The surface this binder covers on an acyl carrier protein from Bacteroidota is a patch of helices and neighboring loops, where oily and aromatic side chains lie among polar and charged ones. The binder, a 68-residue miniprotein, meets it mainly with its first and third helices.

Target: MSQTDIYYRIRRILSFNFNVEDHGNLYTASLNNQLGLSPMELNLLLYHIEQSFNIKLKDGLETEVSSLNQLVSYVSHEVNRKNLN

Starting binder: MLTKFAMQFRSLAAQPPSEEVIEALEKLEKEVLATIDPEKLSKKERKAYELGKKALPAQRAKIREALS

In silico complex, binder last:
């Protein structure tokens, strides 16, 4: 699964569950400052990502990622790691 | 339920300070947040739930300060 596919699937989760509008290139957007996600919403976003991709994200990841591209990169790593097994 | 709570909270937090917004936040707490059983939540949902419980009274206090 490509990083582009993962990016757009996460964008869909953001739009459907958090009303974050799709306004063009948000790939480098800050999750808090530019996307406006509160700490509560970030934890819920990670939950929805786990359910959508059928992966487990480590505890505390919400404190390690600050931008959408960092999140996409981490998710891509976990999805591809799972698929190699 | 918890994601619905978060969406409604975000919508209310974006509105101008008013007594109507305070009443809506109180209703949101009673009708949505209070109906969630925290023992049925996943770990990430539980963390979001605890954050939401703190955010509600903080937002009401912020609005009351703005109206004073």
């Amino acid at each position: 699964m490509s990083q582009t596919d993962i990016y757009y699937r996460i964008r869909r989760i953001l739009s459907f569950n958090f009303n974050v509008e799709d306004h063009g290139n948000l790939y480098t957007a800050s999750l808090n400052n530019q996307l406006g996600l509160s700490p509560m919403e970030l934890n819920l976003l990670l939950y929805h990502i786990e359910q959508s991709f059928n992966i487990k994200l480590k505890d505390g990841l919400e404190t390690e990622v600050s931008s959408l591209n960092q999140l996409v990169s981490y998710v891509s790593h976990e999805v591809n790691r799972k698929n190699l097994n | 339920m918890l994601t619905k709570f978060a969406m409604q909270f975000r919508s209310l937090a974006a509105q101008p300070p008013s007594e109507e917004v305070i009443e809506a936040l109180e209703k949101l707490e009673k009708e949505v947040l209070a109906t969630i059983d925290p023992e049925k939540l996943s770990k990430k949902e539980r963390k979001a739930y605890e954050l939401g419980k703190k955010a509600l009274p903080a937002q009401r206090a912020k609005i009351r300060e703005a109206l004073s």

Every structure here is computed, and every verdict on binding is a prediction drawn from those structures, not a measurement. Each design edits the baseline, the best binder so far.

Do A to L at position 6 and A to E at position 48 together damage the interface? Yes, predicted binding suffers badly, and the baseline stays. Both binder alanines rest on the target's M40, and the one at 48 also meets its L44. The variant has no reliable modelled placement. Crowding or a charge against oily residues could be responsible, but the edits cannot be separated.

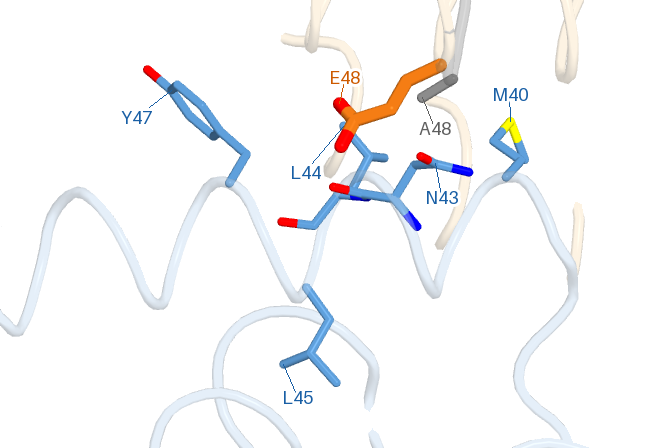
A to E at position 48, overlaid on the earlier pose near target M40 and L44, with the old side chain gray, the new orange and target residues blue. These views use one predicted model apiece and draw its polar contacts as dashes; only those that persist from model to model count as bonds in the text.

What do A to I at position 6 and L to M at position 51 do to affinity? They reduce it sharply in the prediction, so neither is kept. Methionine retains leucine's contacts with target P39 and M40. Isoleucine reaches beyond M40 to F18, E41 and L44, while the binder's third helix loses packing against target E62 and L44. The added bulk may shift how the helices sit.

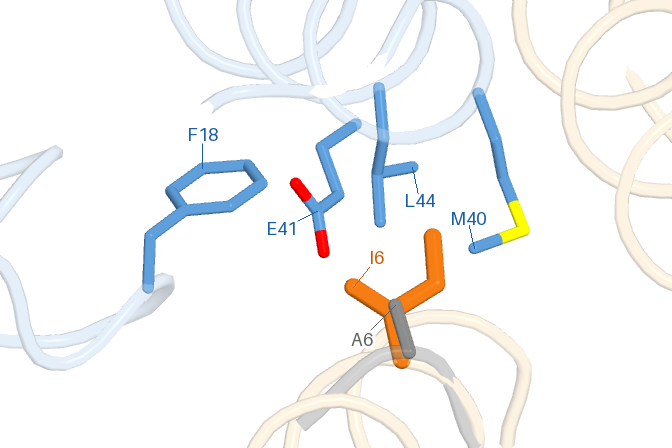
A to I at position 6, with target F18, M40, E41 and L44.

Is the variant with E to Q at position 45 predicted to bind more strongly? No, it appears comparable, and the baseline stands. Both side chains lie against the target's Y47, suggesting that this contact does not need a negative charge.

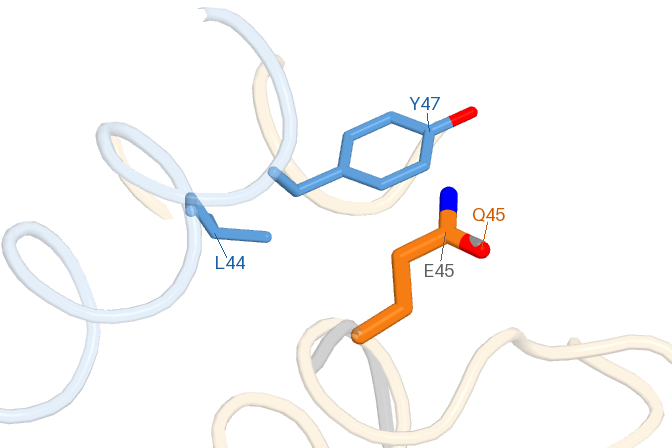
E to Q at position 45, with target L44 and Y47.

Suppose we swap K to R at position 47: is that an upgrade? No, it is predicted to be a wash, and lysine stays. Either positive side chain on this third helix rests against target N43 and E62 and forms a salt bridge with E62.

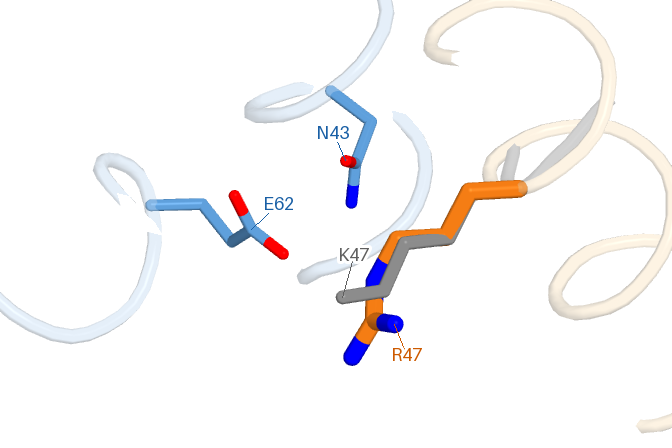
K to R at position 47, with target N43 and E62.

Do L to I at position 2 and E to R at position 45 harm the interface? Yes, binding likely suffers greatly, and both are dropped. The original residues touch target L44 and Y47 respectively, but the variant cannot be placed with confidence. Either the altered branching or the reversed charge might be responsible.

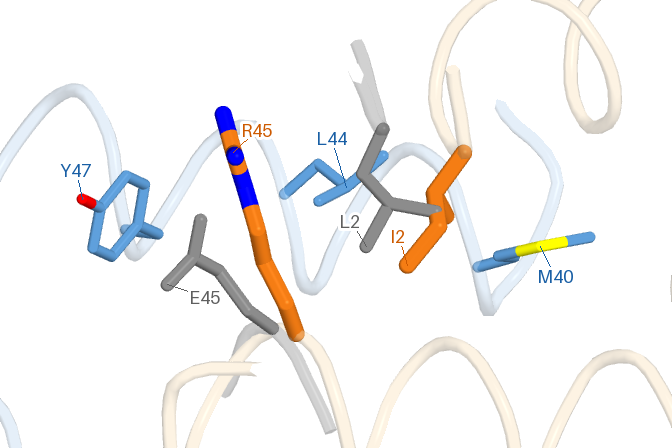
L to I at position 2 and E to R at position 45, with target L44 and Y47.

What does A to I at position 6 do on its own? It reduces predicted affinity, so alanine stays. Isoleucine again spreads onto target F18, E41 and L44, and again binder K47 and A48 lose packing against target E62 and L44. Extra contacts need not mean a better fit. The drop is smaller than before, suggesting that methionine at 51 adds its own cost in that pairing.

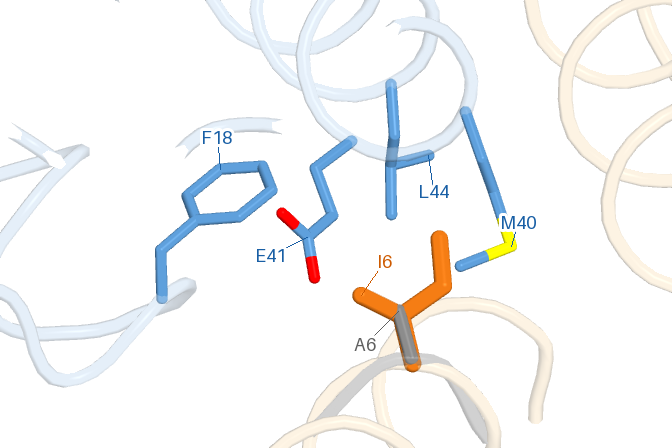
A to I at position 6, with target F18, M40, E41 and L44.

Should R to L at position 10, with E to R at position 45, bind more strongly? No, it is predicted to bind far more weakly, and the baseline holds. No dependable pose emerges. Leucine cannot supply binder R10's salt bridge to target E41 or its hydrogen bond to the G36 backbone. Still, arginine at 45 appears in both this design and an earlier one with no clear pose, so it is also a suspect.

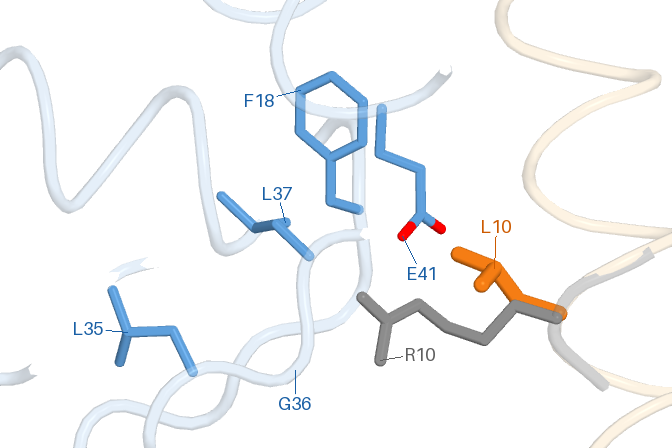
R to L at position 10, overlaid on the earlier pose near target G36 and E41.

Would M to S at position 7 be an upgrade? No, predicted binding is about level, and methionine remains. It lies against the target's N17, whereas the short serine only grazes N19. That first-helix contact seems to contribute little.

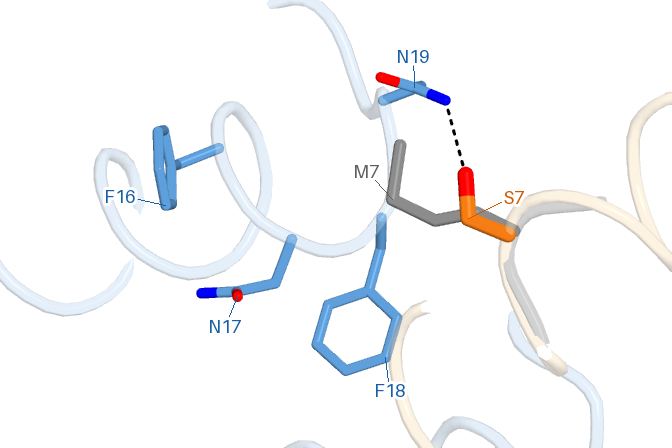
M to S at position 7, with target N17, F18 and N19.

Does L to K at position 2 damage the interface? Yes, predicted binding falls steeply, and leucine stays. Lysine still touches target L44, but its charged tip probably suits that oily partner poorly. The first helix also gains contacts with target F18 and E41, while binder R10 loses its hydrogen bond to G36.

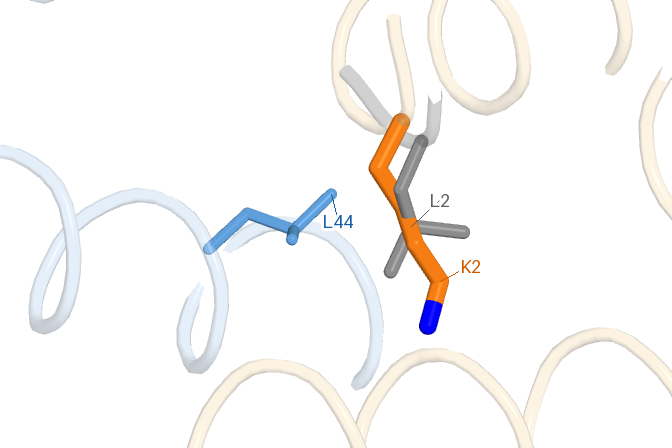
L to K at position 2, beside target L44.

And what does A to K at position 6 do to affinity? It lowers it in the model, leaving the baseline unchanged. Lysine trades target M40 for F18, E41, L44 and a hydrogen bond to the N17 backbone. Meanwhile, binder T3 loses its contact with N17 and its hydrogen bond to target H48. As with isoleucine, a larger residue seems to gain contacts at the expense of others.

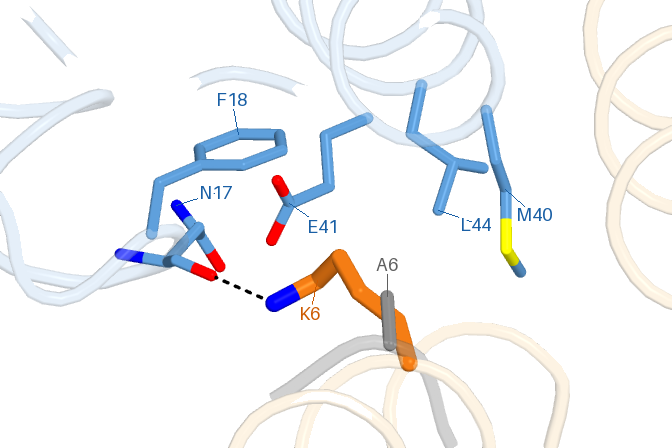
A to K at position 6, with target N17, F18, M40, E41 and L44.

Is R to Y at position 10 predicted to bind more strongly? Yes, and this becomes the baseline. Arginine's links to target G36 and E41 give way to a hydrogen bond with S38 and packing against S38, M40 and E41. Binder T3 and M7 now reach target F18, and binder K47 gains a salt bridge to D59 while losing packing on E62. The ring's broad face and these adjustments plausibly outweigh the lost charge pair.

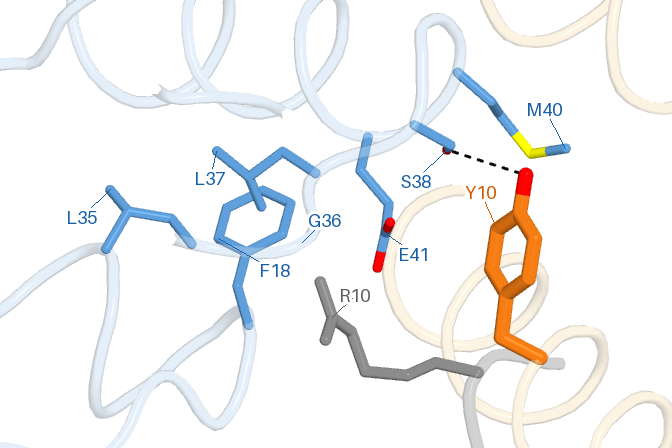
R to Y at position 10, with target G36, S38, M40 and E41.

Suppose we make K to F at position 44 and E to Q at position 45: an upgrade? Yes, a predicted upgrade, and both carry forward. Phenylalanine keeps lysine's packing against target L46, Y47, E50 and L57 and adds N43. Binder K43 gives up its salt bridge to D59 and takes over the lost links to E50 and the L57 backbone. Glutamine still touches Y47 and made little difference alone on an earlier baseline, so the likelier contributor is the ring, which suits these largely oily neighbors.

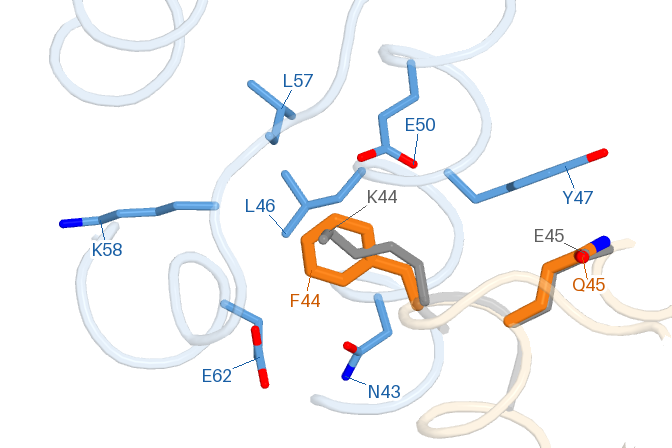
K to F at position 44 and E to Q at position 45, with target N43, L46, Y47, E50 and L57.

Do F to L at position 9 and A to G at position 48 hurt the interface? Yes, binding likely suffers, and neither is kept. Position 9 only brushes target M40 either way. Glycine loses alanine's snug contact with target L44, and binder F5 and Y10 come away from M40. Glycine may leave a gap or loosen the helix, though neither edit is isolated.

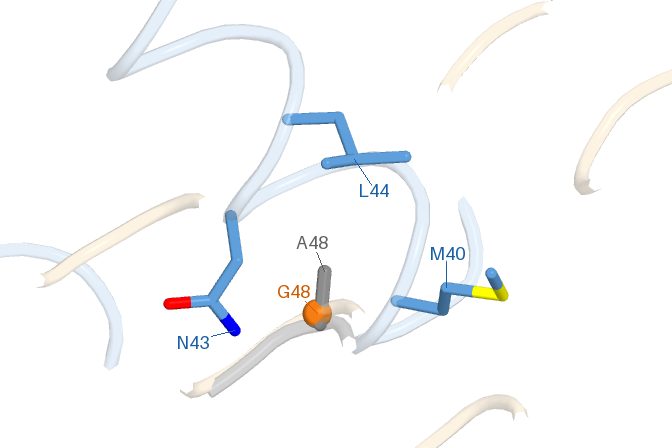
A to G at position 48, with target M40, N43 and L44.

What do L to A at position 51 and G to S at position 52 do to affinity? They reduce it, by prediction, so the baseline stays. Serine sits closer against target M40 than glycine does, but alanine loses leucine's contact with P39. Binder A6 and M7 also shed contacts. Thinner hydrophobic cover is a plausible cause, though serine may share the responsibility.

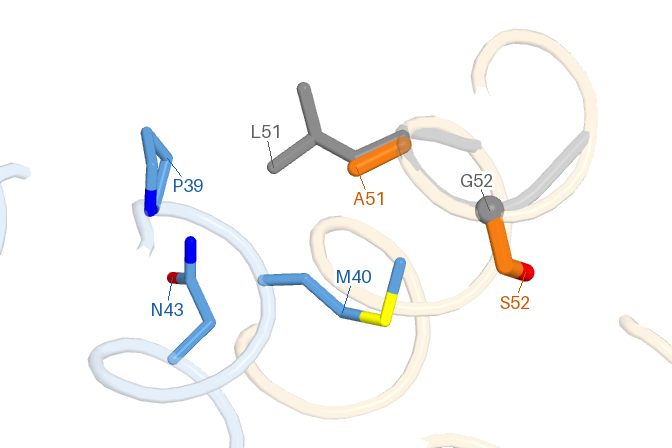
L to A at position 51 and G to S at position 52, with target P39, M40 and N43.

Is Y to R at position 10 expected to bind more strongly? Yes, it appears to, and it becomes the baseline. Arginine gives up tyrosine's contacts with target S38 and M40, regains the E41 salt bridge, and hydrogen-bonds to the backbone of F18 instead of G36. The opposite edit was favored before positions 44 and 45 changed, so the preference may depend on the rest of the interface. The contacts do not fully explain the reversal.

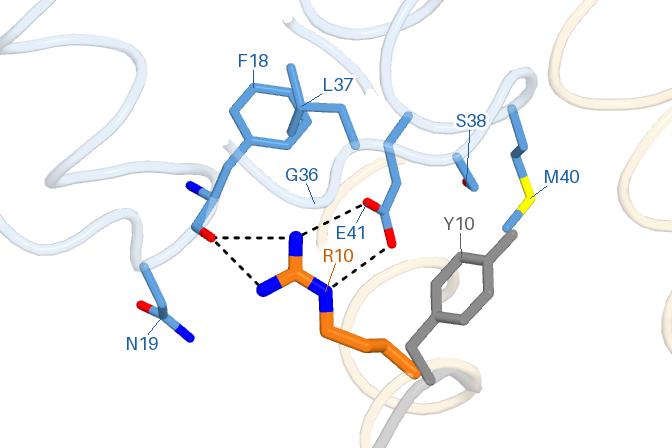
Y to R at position 10, with target F18, S38, M40 and E41.

Would K to R at position 43 be an upgrade? No, the prediction is roughly even, and lysine stays. Arginine exchanges the links to target E50 and the L57 backbone for a salt bridge with D59. Either acidic partner seems to serve.

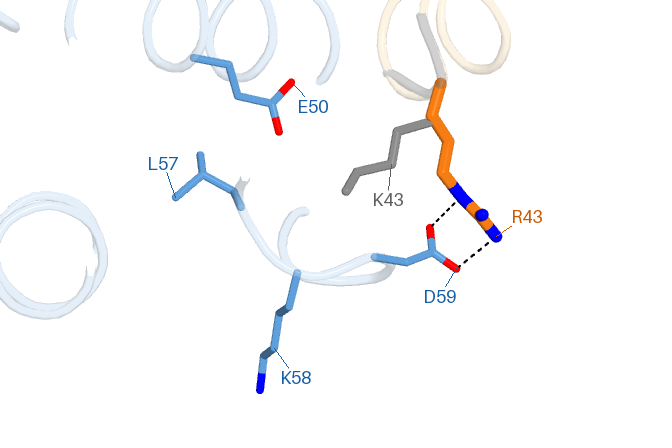
K to R at position 43, with target E50, L57 and D59.

The best design differs from the start only by K to F at position 44 and E to Q at position 45. It has a confidently modelled interface and is predicted to bind far better.

Final binder: MLTKFAMQFRSLAAQPPSEEVIEALEKLEKEVLATIDPEKLSKFQRKAYELGKKALPAQRAKIREALS

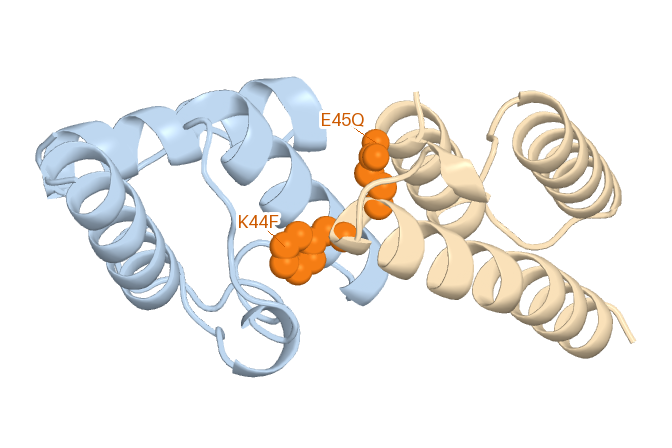
The final complex, with the target pale blue, the binder pale orange and side chains that differ from the start as orange spheres.

So what does this target want? The predictions favor hydrophobic cover over its P39, M40 and L44: leucine at binder position 2, a small alanine at 6 and, on evidence from paired edits, alanine at 48 and leucine at 51. They favor an aromatic ring at 44 against target L46, Y47 and L57, with lysine or arginine at 43 and 47 facing the acidic E50, D59 and E62. Binder position 10 accepts tyrosine or arginine near target E41, with arginine preferred in the final setting. Position 7 tolerates serine, and 45 takes glutamate or glutamine. The predictions argue against bulk at 6 and lysine at 2 and, less certainly, against arginine at 45, glutamate or glycine at 48, and alanine or methionine at 51.